The starting design was a 122-residue nanobody that sat against the SRCR domain of bovine galectin-3-binding protein, using all three CDR loops and part of its framework. Every structure and outcome described here was computed, and none was checked by experiment.

Target sequence: MRLADGGSANQGRVEIYYNGQWGTVCENMWDLTDASVVCRALGFQNATEALGGAAFGPGYGPIMLDEVRCTGTEPSLANCSSLGWMRSNCRHDKDASVICT

Starting nanobody: QVQLQESGGGLVQAGGSLRLSCAASGNIYRIYTMGWYRQAPGKERELVAGIISGGKPLYADSVKGRFTISRDNAKNTVYLQMNSLKPEDTAVYYCAVKAETDDDYGPAEKYWGQGTQVTVSS

This is the structural model for those sequences.
């Protein structure tokens, strides 16, 4: 899991590695709880923003996760409830992003 | 395909102000982000301020409260108002945009200006 196109290490589009590929996360149900799981998994203390609409620009590859519903204690985004891997009809203009602190 | 024209740099005394402008032109379908980076001698290029999609401004901690970024969407122009300038703000300032063009069917690309020198004397 990594942050892309943020201009600094603490922010950017969320990208996740699955099945030999990097891909993105769709904005549906994307919230601060989900963002906090991402930020903590990357070694930051917390998230300050959960952003949709390709806020840092669109990504490339598959839409890996959609309707992510973290409880906030998961060790990574992969452990959160979702529609399952690569089960999204989103386009990259809806890629999800975070700002970490 | 996308051209960035920076202006407003120069020499200024510590405590002074400058306003940078950057106009984007070319075959632009959509701009996602616009921003300013800077690079001082011997240092890595760093983000100073940016406006992400939806208009939210972001600032480096070192410039918060002193610099203000703004955007004129009708002119595809981004501005950086730099107040209370310090010698450590001395750098080449680069405009950057992440944009899609009419003939660019892939992901948005990042485009850079040629840079403008800002020098703050003590």
């Amino acid at each position: 899991m990594r942050l892309a196109d943020g201009g600094s290490a603490n922010q950017g589009r969320v990208e996740i590695y699955y099945n030999g590929q990097w891909g993105t996360v769709c904005e549906n149900m994307w919230d601060l709880t989900d963002a906090s799981v991402v930020c903590r998994a990357l070694g930051f203390q917390n998230a300050t923003e959960a952003l949709g609409g390709a806020a840092f620009g669109p990504g490339y590859g598959p839409i890996m996760l959609d309707e992510v519903r973290c409880t906030g204690t998961e060790p990574s985004l992969a452990n959160c409830s979702s529609l399952g891997w690569m089960r999204s009809n989103c386009r990259h203009d809806k890629d999800a992003s975070v700002i970490c602190t | 395909q996308v051209q960035l024209q920076e202006s407003g740099g120069g020499l200024v005394q510590a405590g002074g102000s400058l306003r940078l402008s950057c106009a984007a032109s070319g075959n632009i379908y959509r701009i996602y982000t616009m921003g300013w980076y800077r690079q001082a001698p011997g240092k890595e290029r760093e983000l100073v301020a940016g406006i992400i999609s939806g208009g939210k401004p972001l600032y480096a901690d070192s410039v918060k409260g002193r610099f203000t970024i703004s955007r004129d969407n009708a002119k595809n122009t981004v501005y950086l108002q730099m107040n209370s300038l310090k010698p450590e703000d001395t750098a080449v300032y680069y405009c950057a945009v992440k944009a899609e063009t009419d003939d660019d069917y892939g992901p948005a690309e990042k485009y850079w200006g040629q840079g403008t020198q800002v020098t703050v004397s003590s």

Residues are numbered sequentially along each chain, without an antibody numbering scheme. The site centred on the target loop from Ala54 to Tyr60. Around it lay the binder's Tyr32 and Thr33 from CDR1, Ile52, Ser53 and Leu58 from CDR2, and Lys98, Pro107 and Ala108 from CDR3. Binder Lys56 and Lys98 formed salt bridges with target Glu49 and Asp5, respectively, while framework residues Tyr37 and Leu47 covered target Gly7. Each variant was made from the best design so far, the incumbent, and compared with it.

The first variant combined Y32K and A108L. Binder Tyr32 had rested against target Ala54, Gly57 and Pro58, and binder Ala108 against that same proline. The pair was predicted to be very harmful. The nanobody could no longer be placed reliably on the target, and either the lost ring or the added bulk at position 108 could have been responsible.

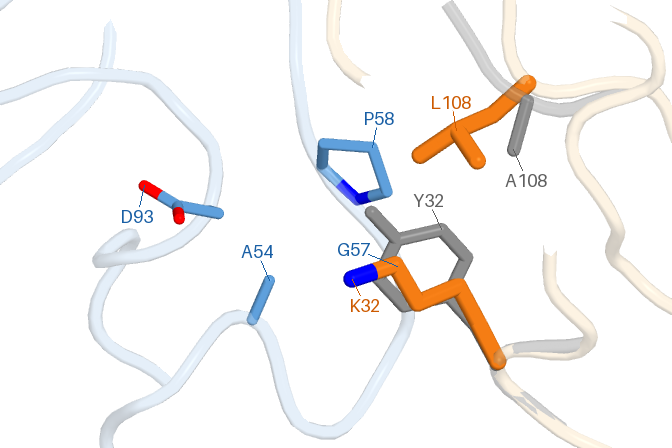
Y32K and A108L on the earlier pose, with old side chains gray, new ones orange, and target Ala54, Gly57, Pro58 and Asp93 blue. Each close-up shows one of several predicted models, with close polar atoms joined by dashes; some don't hold up in repeat predictions, and the text doesn't count them.

Y32W exchanged the same tyrosine, lying over target Ala54, Gly57 and Pro58, for tryptophan. This edit was predicted to be helpful, and the variant became the incumbent. Trp32 kept those contacts and also reached target Asp93. Alanine and glycine leave a loop's backbone exposed, and the broader ring probably covered that surface more fully.

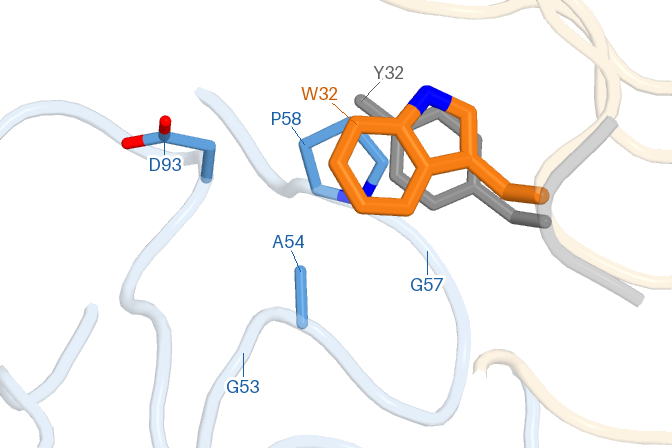
Y32W beside target Gly53, Ala54, Gly57, Pro58 and Asp93.

E100Q and G106S came together in CDR3, where Glu100 had only grazed target Pro58 and Gly106 had no lasting contact. They were predicted to be helpful, and both were carried forward. Neither new residue held onto the target, but binder Tyr105 now lay against target Arg91. Removing a charge or restraining a flexible glycine may have repositioned the loop, though the two effects could not be separated.

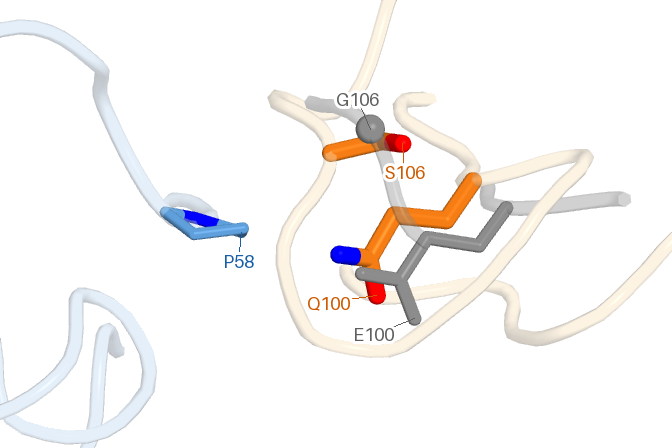
E100Q and G106S, shown with target Pro58.

A108L was then tried alone, enlarging the alanine that touched target Pro58. By itself it was predicted to be severely harmful, leaving no dependable model of the complex. There was probably room for a methyl group here but not for leucine. This edit could therefore have accounted for the first variant's result, which left the effect of Y32K unknown.

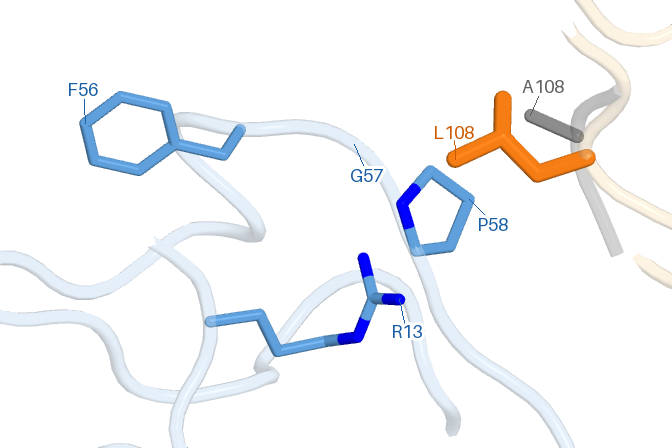
A108L on the earlier pose, near target Arg13, Phe56, Gly57 and Pro58.

The next variant paired D103I with P107Y. Binder Asp103 had no regular partner on the target, while Pro107 had leaned on target Tyr60. The combination was predicted to be helpful and became the incumbent. Neither new side chain made a persistent contact, yet binder Tyr105 added target Pro58, His92 and Asp93 to its contact with Arg91. The benefit again seemed indirect, perhaps from a reshaped CDR3 that seated Tyr105 between two target loops.

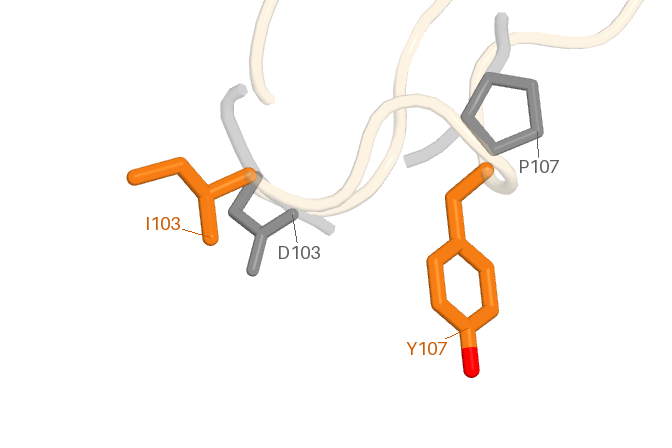
D103I and P107Y, with the old binder laid onto the new pose and no target residue near enough to draw.

L58M and S106D changed a leucine that touched target Phe56 and Ile99 and a serine that brushed target Tyr60. Together they were predicted to be very harmful. Met58 kept only Ile99. Asp106 formed a salt bridge with target Arg91 and touched His92, and binder Tyr107 met target Tyr60, but Tyr105 lost target Pro58, His92 and Asp93. The new salt bridge apparently could not repay the packing lost at positions 58 and 105.

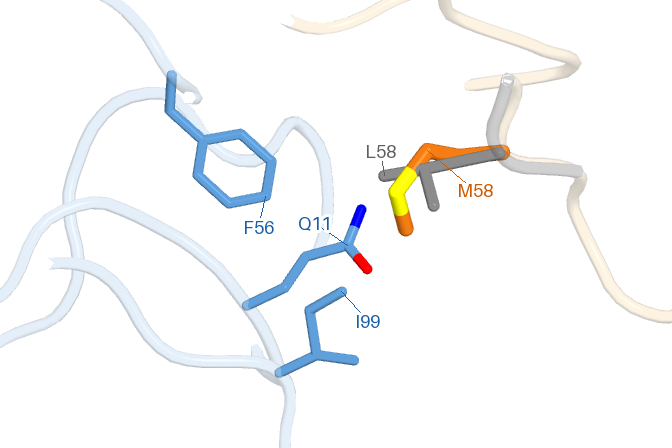
L58M beside target Gln11, Phe56 and Ile99.

K98E reversed the charge of a lysine that paired with target Asp5, lay along Gly57 and Pro58, and sat near the likewise positive target Arg13. The reversal was predicted to be strongly harmful, and no credible bound arrangement emerged. Although Arg13 might have welcomed an acid, turning the attraction to Asp5 into repulsion probably mattered more.

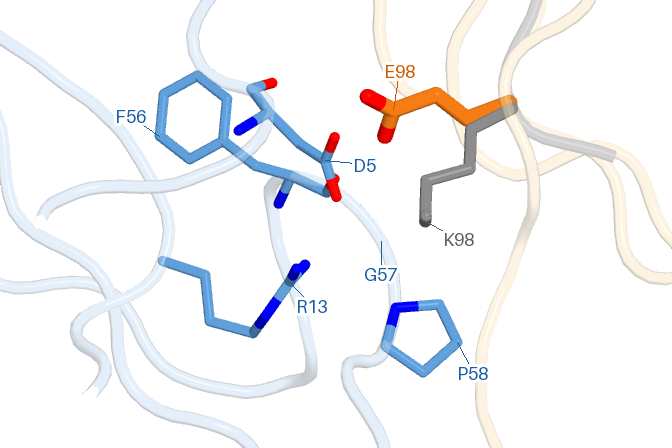
K98E on the earlier pose, among target Asp5, Arg13, Phe56, Gly57 and Pro58.

S53I was combined with Y105F. Binder Ser53 had touched target Ala55 and shared a backbone-to-backbone hydrogen bond with it, while Tyr105 had nestled among target Pro58, Arg91, His92 and Asp93. This variant was predicted to be very harmful. All those contacts survived, however, and binder Ala108 gained a backbone hydrogen bond to target Tyr60. The contacts did not explain the result, and neither edit could be singled out.

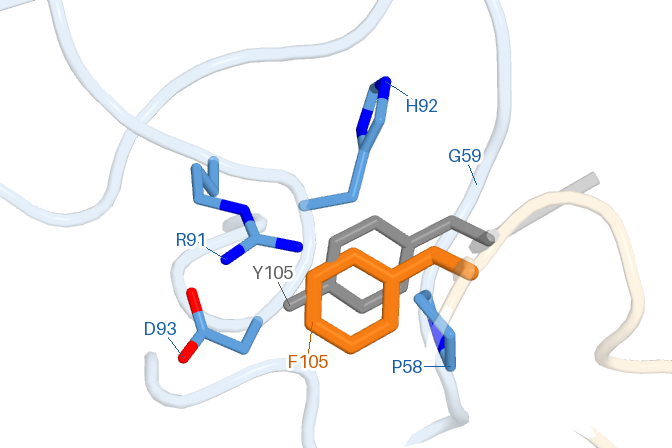
Y105F among target Pro58, Gly59, Arg91, His92 and Asp93.

K98Y and A108V altered two binder residues that touched target Pro58, with the lysine also bridging to target Asp5. The pair was predicted to be severely harmful, and the binder's position became uncertain. Loss of the salt bridge and crowding at position 108 were both plausible causes, in line with the earlier single edits.

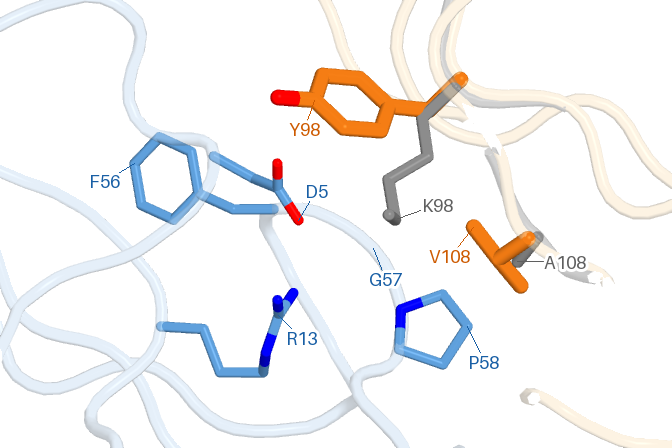
K98Y and A108V on the earlier pose, near target Asp5, Arg13, Phe56, Gly57 and Pro58.

Y105V replaced only the tyrosine seated against target Pro58, Arg91, His92 and Asp93. That one edit was predicted to be very harmful. Valine made no sustained contact with the target, presumably because its short, branched side chain could not reach the surfaces that the ring had spanned.

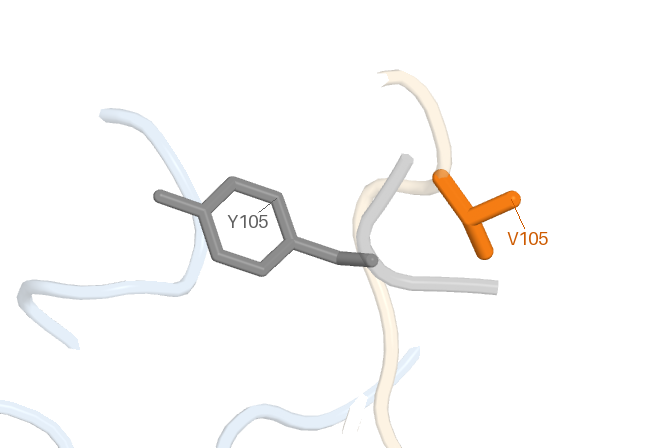
Y105V, with the old binder laid onto the new pose and no target residue close enough to show.

W32Y and Y105E changed both aromatics that shared target Pro58 and Asp93, restoring the original residue at position 32. The variant was predicted to be strongly harmful. Tyr32 fell short of Asp93, Glu105 disengaged, and binder Lys98 lost its close packing with target Asp5. Binder Lys56 and Tyr107 gained packing against target Glu49 and Tyr60, respectively. Glutamate probably suited position 105 poorly, since it offered no ring and brought a negative charge to a site bordered by Asp93, but the reversion may also have contributed.

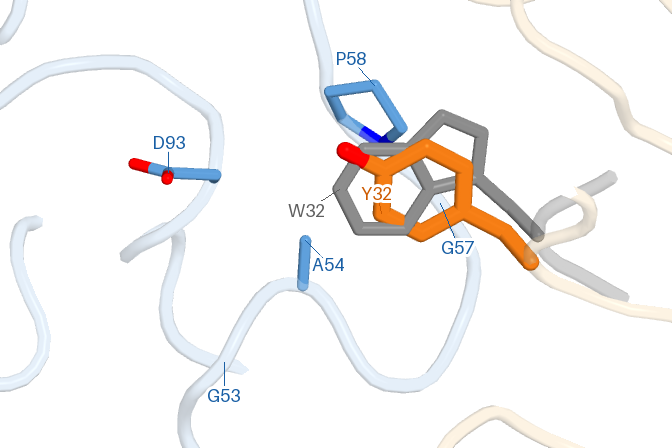
W32Y beside target Gly53, Ala54, Gly57, Pro58 and Asp93.

K56E and S106W replaced the lysine paired with target Glu49 and the serine at the edge of target Tyr60. These edits were predicted to be very harmful. Glu56 now faced a like charge in Glu49. Trp106 settled against target Arg91 and Tyr107 against Tyr60, while binder Tyr105 lost Pro58, Arg91 and His92. Charge repulsion, displacement of Tyr105, or both could have caused the decline.

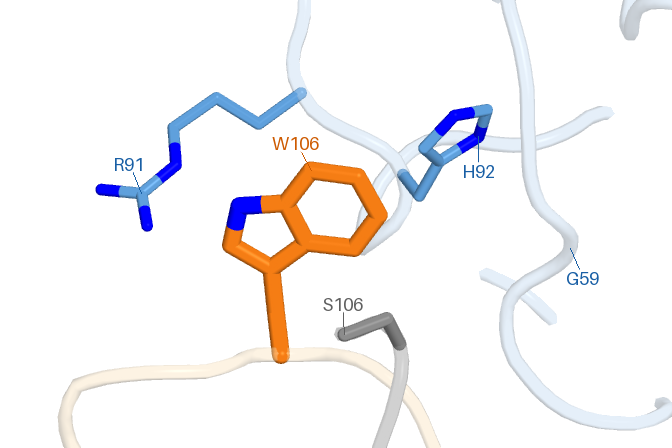
S106W near target Gly59, Arg91 and His92, with the old binder laid onto the new pose.

S106F changed that same serine, with its faint touch on target Tyr60, on its own. It was predicted to be harmless but no real improvement, so the incumbent kept Ser106. Phe106 also just skimmed Tyr60, binder Ala108 gained a backbone hydrogen bond to that residue, and Tyr105 kept its contacts. Position 106 thus seemed able to accept bulk when its neighbour was left undisturbed.

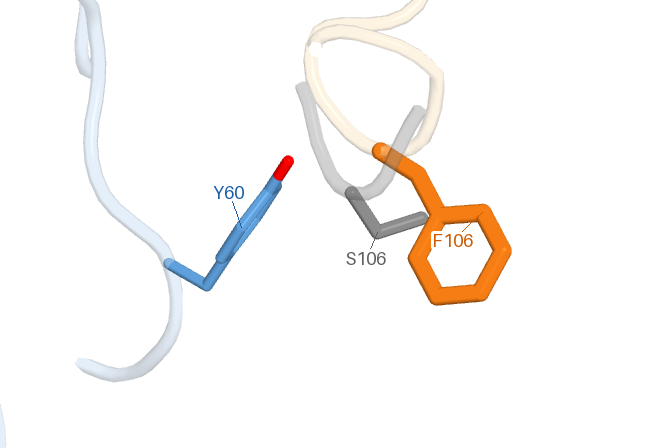
S106F beside target Tyr60.

K98R and Y105L were made together. Binder Lys98 had touched target Asp5, Gly57 and Pro58, and Tyr105 had linked Pro58 with the stretch from Arg91 to Asp93. The pair was predicted to be harmful. Arg98 preserved the salt bridge to Asp5 but gave up Gly57 and Pro58, and Leu105 found no stable contact. Keeping the charge at one position and hydrophobicity at the other was apparently insufficient without the original shapes.

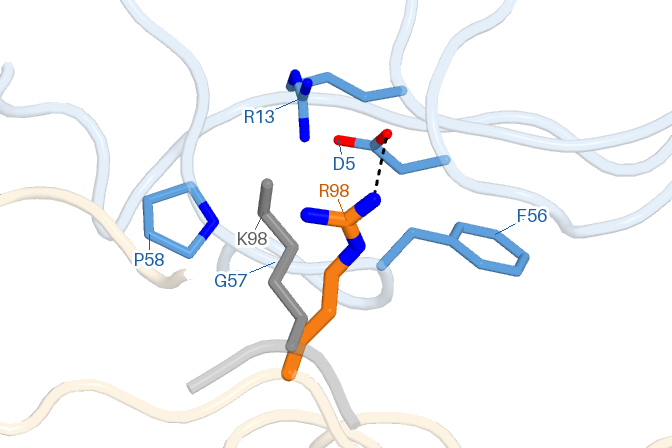
K98R among target Asp5, Arg13, Phe56, Gly57 and Pro58.

Another variant joined W32Y with S106D, changing the tryptophan that covered target Ala54, Gly57, Pro58 and Asp93 and the serine beside target Tyr60. It was predicted to be harmful. Tyr32 lost Asp93. Asp106 made a salt bridge to target Arg91 and a hydrogen bond to the His92 backbone, but sat near the negative Asp93. Meanwhile, binder Tyr105 left target Pro58 and Arg91, and Lys98 lost its packing with Asp5. As before, Asp106 seemed to compete with Tyr105 for one patch, although it was never tried alone.

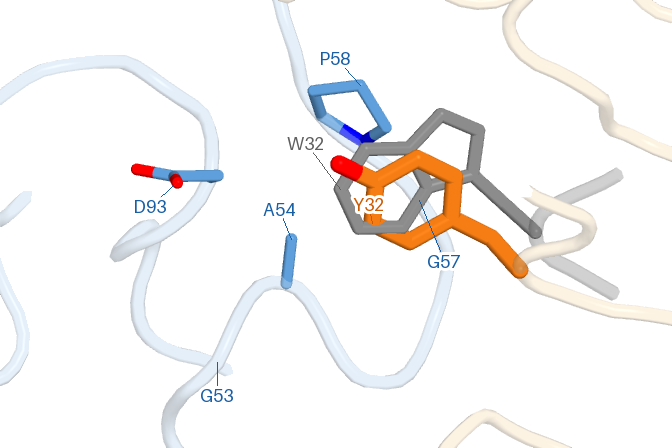
W32Y, shown with target Gly53, Ala54, Gly57, Pro58 and Asp93.

T33I and Y105L replaced the threonine against target Phe56 and the tyrosine against target Pro58, Arg91, His92 and Asp93. This combination was predicted to be harmful. Ile33 still touched Phe56, Leu105 retained all but Arg91, and binder Ala108 gained a backbone hydrogen bond to target Tyr60. Aromatic rings interact favorably with arginine, so losing that pairing may have mattered, though a cost from T33I could not be excluded.

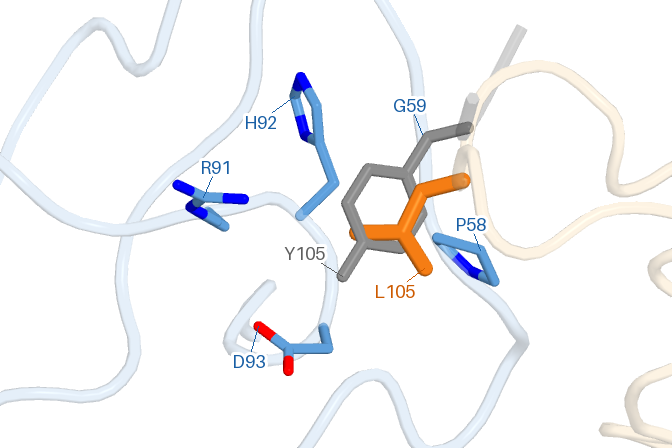
Y105L among target Pro58, Gly59, Arg91, His92 and Asp93.

The best design overall carried Y32W, E100Q, D103I, G106S and P107Y. Its complex was modelled with confidence, and its predicted interface was far better than that of the starting design.

Final nanobody: QVQLQESGGGLVQAGGSLRLSCAASGNIYRIWTMGWYRQAPGKERELVAGIISGGKPLYADSVKGRFTISRDNAKNTVYLQMNSLKPEDTAVYYCAVKAQTDIDYSYAEKYWGQGTQVTVSS

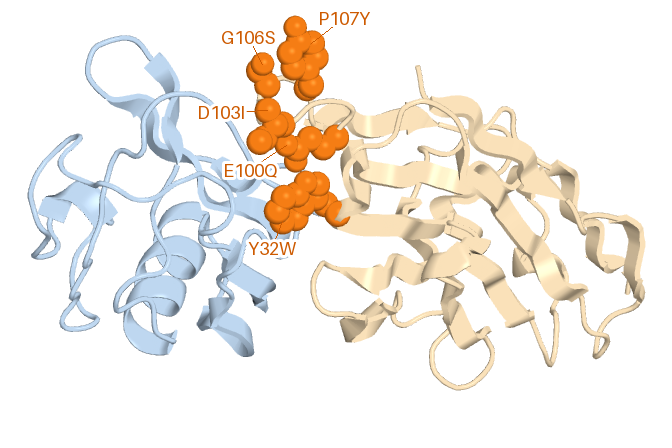
The whole final complex, with the target pale blue, the binder pale orange, and side chains that differ from the start as orange spheres.

For this target, the predictions favored two aromatic side chains around target Pro58 and Asp93: tryptophan at binder position 32, covering Ala54 and Gly57 as well, and tyrosine at 105, reaching Arg91 and His92. They favored lysine at 98 opposite target Asp5 and a small alanine at 108 against Pro58. On the weaker evidence of paired edits, they also favored keeping binder Lys56 opposite target Glu49, Leu58 and Thr33 against Phe56, and Ser53 beside Ala55.

Binder positions 100, 103, 106 and 107 allowed more freedom and seemed to matter mainly through how they presented Tyr105. The changes to avoid, by these predictions, were added bulk at 108, acids facing target Asp5 or Glu49, loss of the tyrosine at 105, and new contacts at 106 gained at that tyrosine's expense.